# Engineering an antibody Fv against a cupin domain-containing protein

The target is a bacterial cupin domain-containing protein: MKGGWFIGDFAPAAMRCAGAEVAVKHVRAGTHEPLHEHRLATEATVVVAGRIRIGGEEWRTGDIIVVLPHTKTDFTAITDAVLVVVKTPSVIGDKYAVALAPDQVGLG

The starting Fv, numbered sequentially along each chain: VH: DVQLVESGGGLVQPGGSRKLSCAASGFTFSDYNMHWVRQAPEKGLEWVAYISSETLLIYYADTVKGRFTISRDNPKNTLFLQMTSLRSEDTAMYYCAREGANGKYYYHFIDVWGAGTTVTVSS VL: DIQLTQSPASLAVSLGQRVTISCRASESLEDFGGGGMQWYQQKPGQPPKLLIYAASNRFSGVPARFSGSGSGTDFSLNIHPVEEDDIAMYFCQQRGEESDTFGGGTKLEIK

This is the structural model for those sequences.
Amino acid sequence: MKGGWFIGDFAPAAMRCAGAEVAVKHVRAGTHEPLHEHRLATEATVVVAGRIRIGGEEWRTGDIIVVLPHTKTDFTAITDAVLVVVKTPSVIGDKYAVALAPDQVGLG
Amino acid sequence: DVQLVESGGGLVQPGGSRKLSCAASGFTFSDYNMHWVRQAPEKGLEWVAYISSETLLIYYADTVKGRFTISRDNPKNTLFLQMTSLRSEDTAMYYCAREGANGKYYYHFIDVWGAGTTVTVSS
Amino acid sequence: DIQLTQSPASLAVSLGQRVTISCRASESLEDFGGGGMQWYQQKPGQPPKLLIYAASNRFSGVPARFSGSGSGTDFSLNIHPVEEDDIAMYFCQQRGEESDTFGGGTKLEIK
């Protein structure tokens, strides 16, 4: 399963599904995804273990973060973390990079 | 002072076992991810193993997978490397290493190294 | 696993000259917030010391004559002007998703 994605509209998958894609992700501290948005999918992230930052806020074990389509967001693992990520629907290529103004970046 | 002190090295026969220890002091050990890195005589550095601060993630170099086990005892400020099925290629200075971070940017790097302990695998 | 190829393996230069040490990764290094290339100096009989992290950031206390650059697959450590105290081995290192890798090392000597 590529990138921890085990459910979705792709192959290989443990379960093929057009309505959602699901991953279990193991991320080392400092892992970062730059500012991006989805245009069709809603993304839910469950913090199974560790601490992360999304949307300028810290989230920890047991927290669930939901990001709606067209919402600009980034991701940083503060500690080593384990996450479950759900996107609905399962859409190939729905992640778009966002150009940054200098004062909008937590990274300098 | 931040300090890492390795121990447990020495001479061991091929196929043998050895457990290395690293005593940490001068910092909150349980907040830090840790590494073992080795250096064969007159050779370069080889990363061996990684363990997260609360033992969430553990990774090994392919050359040691299945033979070495990294572990930590956070209350005792101690990092371990259990080595088994030792080969002559495992002969090296073994360094305990602390992973530091730049908090603002979450950049990670090895910022503290011990002086090392030598393991020699020879008949 | 990512392989790191350092060059040259060794070199000797005169005091005051510029040295450039190259490190090439077998795959592009994506920025993982803590990714990029680290550089370490190891003087004879000593453990390594951190010089540069995340390709271009000098660690605390490192002299300005050390600088780093690069992205993607190609990274460099630059030393200018070279001083006697710089006689050492130099190693690049990357921090991957499930492993770390060191380059083979570069020995710097003064003519």

All structures and effects described here are computed predictions, and none has been tested in the laboratory.

## 1. Heavy N33H and heavy L57R

Heavy N33, in CDR-H1, grazes target A29 and D80, while heavy L57, in CDR-H2, rests against target H26, R28 and D80. What N33H and L57R do to predicted binding is weaken it greatly, and the starting design remains the parent sequence.

The mutant cannot be placed reliably on the target. An arginine beside target R28 may be repelled, although the histidine could also be responsible.

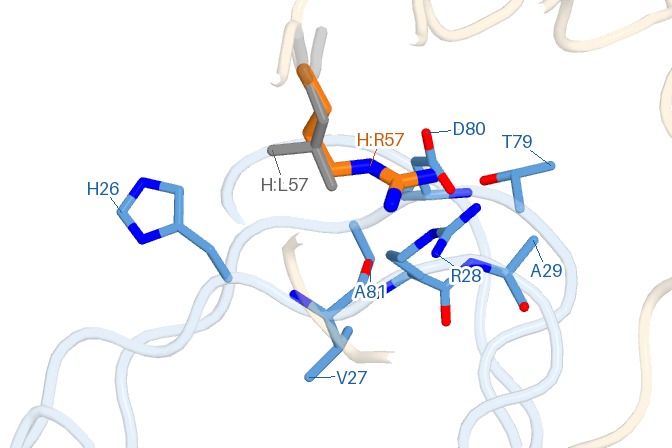
Heavy L57R, laid onto the parent's pose near target H26, R28 and D80, with the old side chain gray, the new one orange and target residues blue. These views use one predicted model apiece and draw its polar contacts as dashes; the description keeps to bonds found in a majority of the models.

## 2. Light F32V and light G96Y

Light F32, in CDR-L1, has no consistent target contact, and light G96, in CDR-L3, hydrogen-bonds through its backbone to target R28. The modelled interaction between the target and this mutant is essentially unaffected, so the parent sequence stays.

Light V32 also finds no steady partner, and light Y96 only brushes target R28. The backbone bond appears dispensable, unless something compensates for its loss.

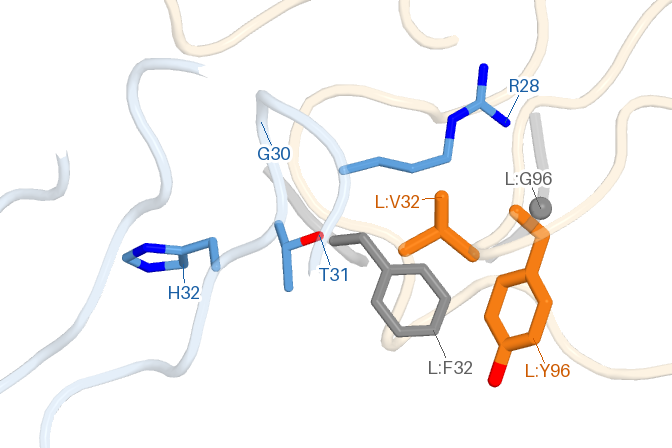
Light G96Y and F32V, with target R28, G30, T31 and H32.

## 3. Heavy S52H and light F32T

Heavy S52, in CDR-H2, sits against target D80, whereas light F32 has no regular partner. Our model suggests that S52H with F32T severely hinders recognition of the target, and neither is kept.

No dependable bound structure emerges. Since light position 32 tolerates the similarly shaped valine in mutant 2, the likelier cause is a histidine ring crowding the space beside target D80.

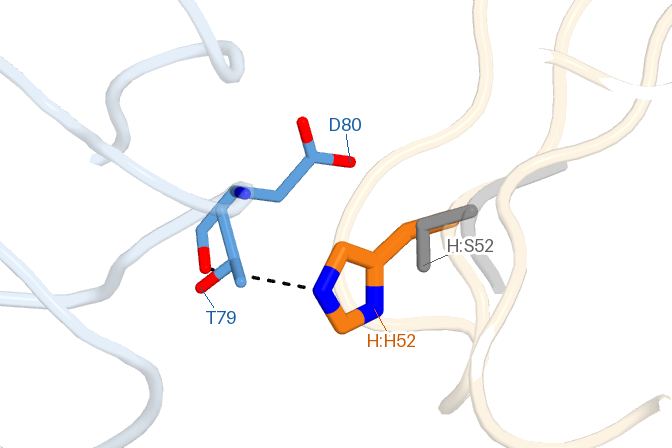
Heavy S52H, with target T79 and D80.

## 4. Heavy L57H

Heavy L57 lays a nonpolar side chain against three polar target residues, H26, R28 and D80. For the binder in complex with the target, L57H is predicted to be an affinity-enhancing change, and this mutant becomes the parent sequence.

Heavy H57 lies against target H26 and D80 and hydrogen-bonds to both. These bonds, which a leucine side chain cannot make, probably outweigh the loss of a backbone bond between light G34 and target G30.

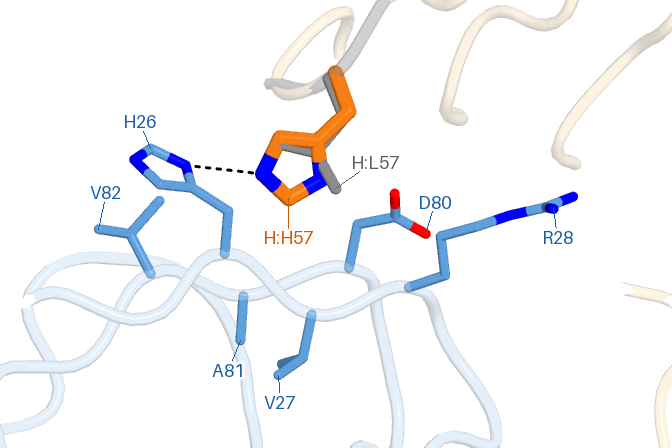
Heavy L57H, with target H26, R28 and D80.

## 5. Light G33L and light D100L

The backbone of light G33, in CDR-L1, hydrogen-bonds to target H32, and light D100, in CDR-L3, forms a salt bridge with target R28. The binder is altered by placing leucine at both positions. Its predicted grip is thereby greatly loosened, and the parent sequence stands.

The model finds no convincing complex. Leucine cannot pair with arginine's charge, a plausible cause, but replacing a flexible glycine may also distort CDR-L1.

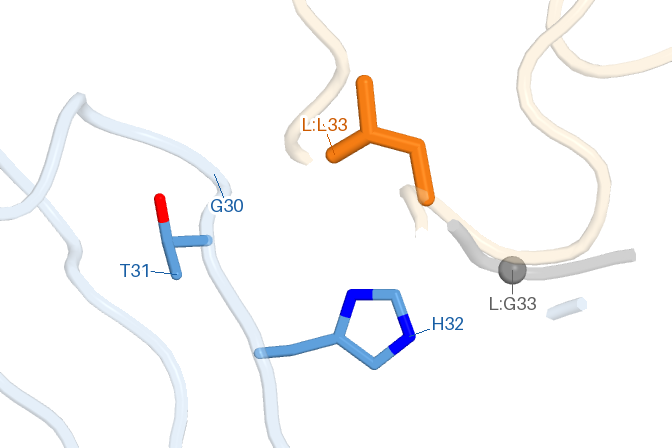
Light G33L, laid onto the parent's pose beside target G30, T31 and H32.

## 6. Heavy L56F

Heavy L56, in CDR-H2, nestles against target A49, D80, A81 and V82. When it comes to L56F, computed binding gets much worse, so leucine stays.

The mutant's position on the target is uncertain, but the loss belongs to this one substitution. Phenylalanine is also hydrophobic, which suggests that shape matters: its larger, rigid ring may not fit this mostly nonpolar patch.

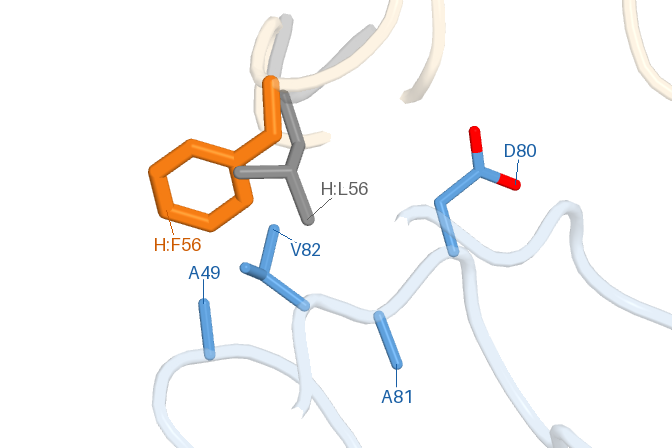
Heavy L56F, with target A49, D80, A81 and V82.

## 7. Heavy Y107G and light R95S

Heavy Y107, in CDR-H3, skims target L107. Light R95, in CDR-L3, lies against target R28 despite their like charges and hydrogen-bonds to the backbone of target A29. What Y107G and R95S do to predicted binding is weaken it sharply, and both are discarded.

There is no trustworthy structure to inspect. Serine removes the repulsion but may be too short to reach target A29, while glycine may leave CDR-H3 too flexible.

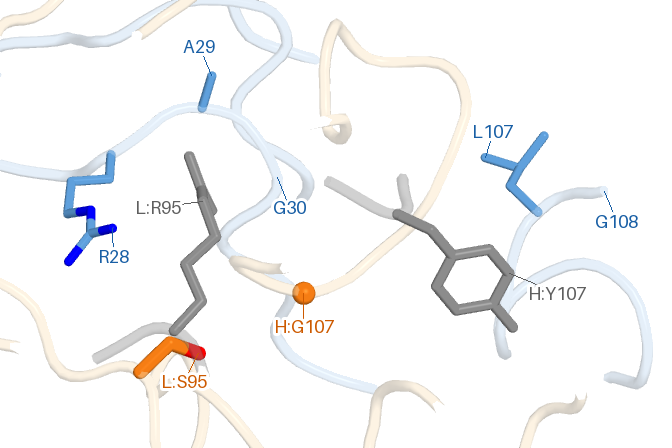
Light R95S and heavy Y107G, with target R28, A29 and L107.

## 8. Heavy Y105A and heavy Y106I

In the parent's CDR-H3, heavy Y105 rests on target I78, and heavy Y106 on target H32 and T76. The modelled interaction between the target and the double mutant benefits, and both substitutions enter the parent sequence.

Heavy A105 only grazes target A77 and I78, heavy I106 meets target L107, and light F32 gains contact with target E33. Smaller side chains may let the loops settle differently, but this mutant alone cannot assign the credit.

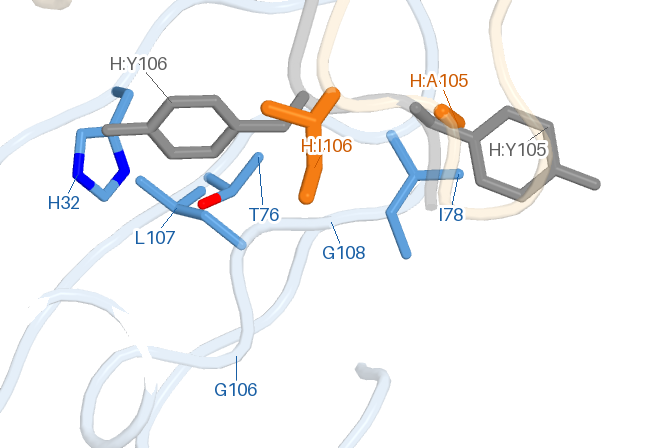
Heavy Y106I and Y105A, with target H32, T76, I78 and L107.

## 9. Heavy N33D and heavy Y50L

Heavy N33 lightly touches target A29 and D80. Heavy Y50, in CDR-H2, presses against target R28 and D80 and hydrogen-bonds to the latter. Our model suggests that N33D with Y50L strongly hinders recognition, so the parent sequence is retained.

No clear binding arrangement is found. Leucine lacks tyrosine's ring and hydroxyl, and aspartate brings a negative charge near target D80. Either could explain the loss.

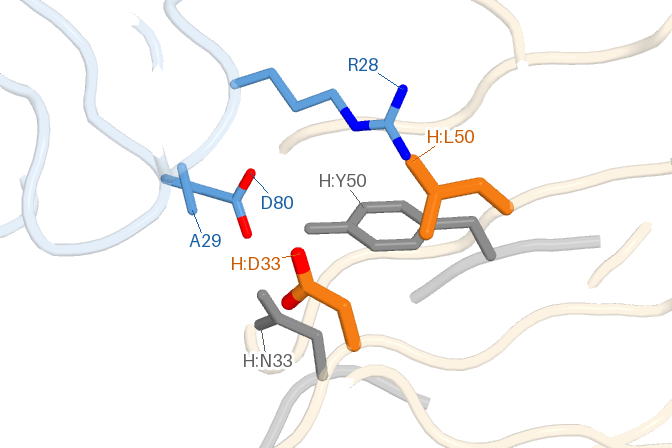
Heavy Y50L and N33D, with target R28, A29 and D80.

## 10. Heavy A105Y and light F32L

Heavy A105 has marginal contact with target A77 and I78, and light F32 now leans on target H32 and E33. For the complex, A105Y with F32L is predicted to be an affinity-reducing change, and it is not adopted.

The restored tyrosine again rests on target I78, but light L32 holds no steady contact. The cost may come from losing the phenylalanine's contacts, from returning bulk to CDR-H3, or from both.

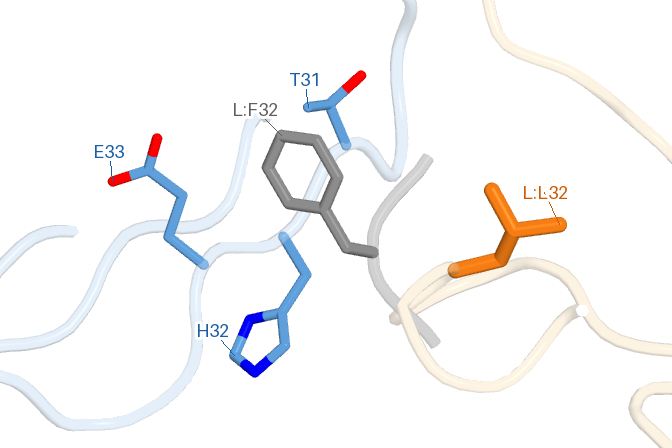
Light F32L, with target T31, H32 and E33.

## 11. Heavy I106Y

Heavy I106 lies against target L107. The binder is altered by restoring tyrosine here. Its predicted grip is thereby kept about as it was, and the parent sequence retains isoleucine.

Heavy Y106 contacts target T76 and L107. Because either residue serves, the gain in mutant 8 probably owes more to heavy Y105A, at least in that sequence background.

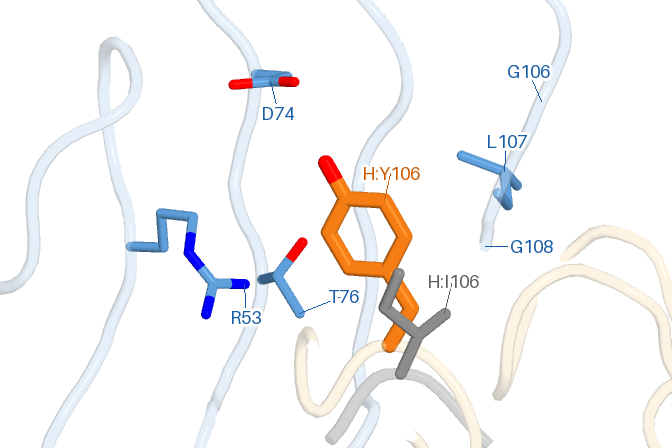
Heavy I106Y, with target R53, T76 and L107.

## 12. Heavy Y50W and heavy L56D

Heavy Y50 spans target R28 and D80, and heavy L56 covers target A49, D80, A81 and V82. When it comes to Y50W with L56D, computed binding gets far worse, and neither is carried forward.

The model cannot settle on a complex. Aspartate would put charge on a largely nonpolar patch beside the acidic target D80, and tryptophan may be too large for the tyrosine's place.

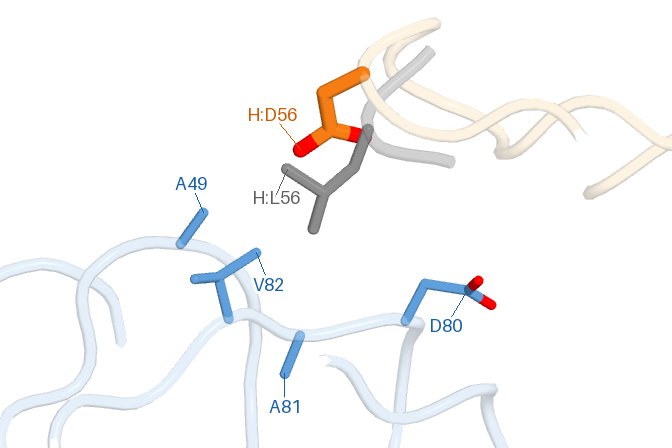
Heavy L56D, laid onto the parent's pose beside target A49, D80, A81 and V82.

## 13. Light D31S and light G34D

In CDR-L1, light D31 brushes target H32, and light G34 skims target G30 and T31. What D31S and G34D do to predicted binding is strengthen it, and the mutant becomes the parent sequence.

Light S31 and target H32 form a backbone-to-backbone hydrogen bond. Light D34 has no stable contact, and light F32 leaves target H32 and E33. Since the new bond uses no side chain, the pair may act by reshaping the loop.

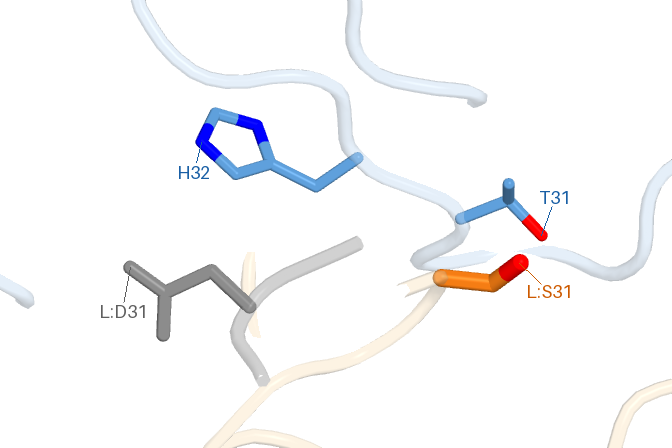
Light D31S, with the old binder laid onto the new pose beside target T31 and H32.

## 14. Heavy H108Y

Heavy H108, in CDR-H3, rests on target A29. The modelled interaction between the target and the H108Y mutant is largely unaffected, so histidine stays.

Tyrosine contacts target A29 and G30 and hydrogen-bonds to the backbone of target I78, while light S31 gains a backbone hydrogen bond to target H32. The added contacts do not explain the unchanged result; perhaps removing water from these polar groups offsets them.

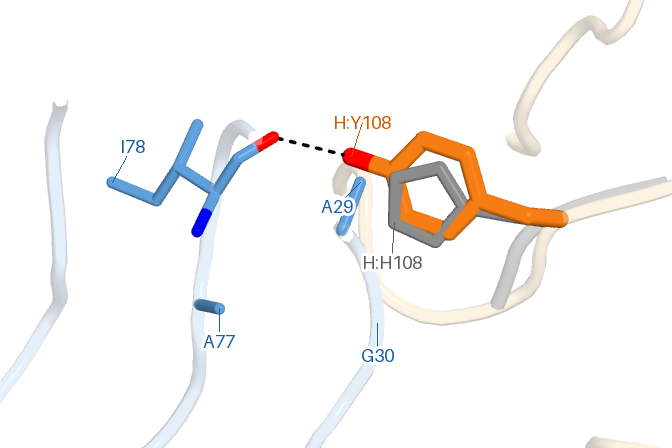
Heavy H108Y, with target A29, G30, A77 and I78.

## 15. Heavy Y50V and heavy S52N

Heavy Y50 lies against target R28 and hydrogen-bonds to target D80, which heavy S52 also touches. Our model suggests that Y50V with S52N greatly hinders recognition, and the parent sequence is unchanged.

Heavy V50 scarcely reaches target R28. Heavy N52 hydrogen-bonds to target D80, and heavy H57 to the backbone of target A81, but heavy L56 loses its hold on target A49, D80 and A81. The new bonds apparently cannot replace the lost tyrosine and leucine contacts.

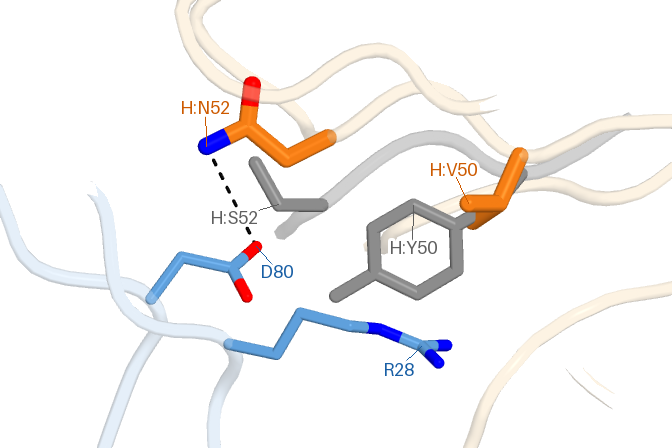
Heavy Y50V and S52N, with target R28 and D80.

## 16. Light L29N

Light L29, in CDR-L1, makes no lasting contact with the target. For the complex, L29N is predicted to be an affinity-enhancing change, and it joins the parent sequence.

Asparagine makes no lasting contact either, and a backbone hydrogen bond from light S99 to target R28 disappears. The contacts do not account for the gain, though an indirect effect on loop shape is possible.

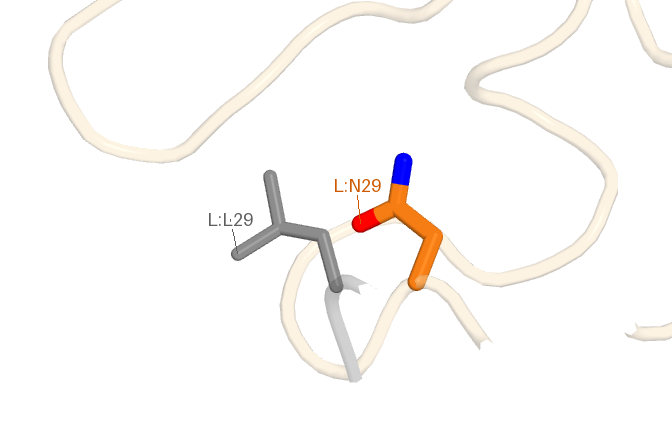
Light L29N, with no target residue close enough to be drawn.

## 17. Heavy A105Y and heavy H108Y

Heavy A105 grazes target A77 and I78, and heavy H108 sits on target A29. The binder is altered by placing tyrosine at both positions. Its predicted grip stays much as it was, and neither substitution is kept.

Heavy Y108 repeats its contacts from mutant 14, heavy Y105 only brushes target R53, T76 and I78, and heavy N33 loses a hydrogen bond to target D80. With H108Y neutral alone, any advantage of alanine at heavy position 105 seems to depend on the surrounding sequence.

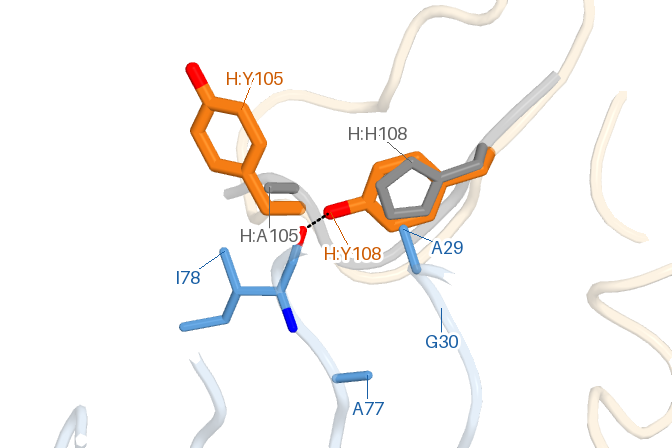
Heavy H108Y and A105Y, with target A29, G30, A77 and I78.

## What this target wants from a binder

The best design is mutant 16: VH: DVQLVESGGGLVQPGGSRKLSCAASGFTFSDYNMHWVRQAPEKGLEWVAYISSETLHIYYADTVKGRFTISRDNPKNTLFLQMTSLRSEDTAMYYCAREGANGKAIYHFIDVWGAGTTVTVSS VL: DIQLTQSPASLAVSLGQRVTISCRASESNESFGDGGMQWYQQKPGQPPKLLIYAASNRFSGVPARFSGSGSGTDFSLNIHPVEEDDIAMYFCQQRGEESDTFGGGTKLEIK

It carries heavy L57H, Y105A and Y106I with light L29N, D31S and G34D. It is predicted to bind far better than the starting design, and its interface is modelled with moderate confidence.

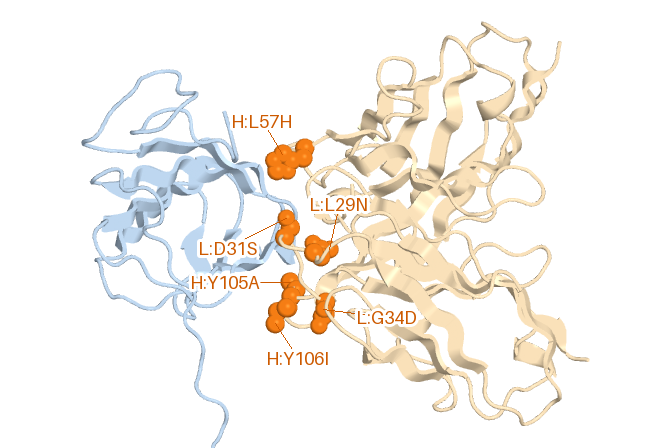
The final complex, with the target pale blue, the binder pale orange and side chains that differ from the start as orange spheres.

The predictions favor a binder that surrounds target R28 and D80. Target R28 takes salt bridges from the acidic heavy E99 and light D100, aromatic contacts from heavy Y50 and Y59, and a backbone bond from light G96. Target D80 takes hydrogen bonds from heavy N33, Y50 and H57, with the small heavy S52 alongside. Single substitutions support histidine at heavy position 57, where it also bonds to target H26, and leucine at heavy position 56, against target A49, A81 and V82.

Nearby, heavy H108 and light R95 hold target A29, light F32 rests on target R28, G30 and T31, and light S31 pairs its backbone with that of target H32. Asparagine is favored over leucine at light position 29, for reasons the contacts leave open. Heavy positions 106 and 108 accept tyrosine without a predicted gain.

The predictions argue against phenylalanine at heavy position 56. Less certainly, because the evidence comes from paired substitutions, they also disfavor replacing heavy Y50, enlarging heavy S52, introducing like charges beside target R28 or D80, and giving up light R95 or D100.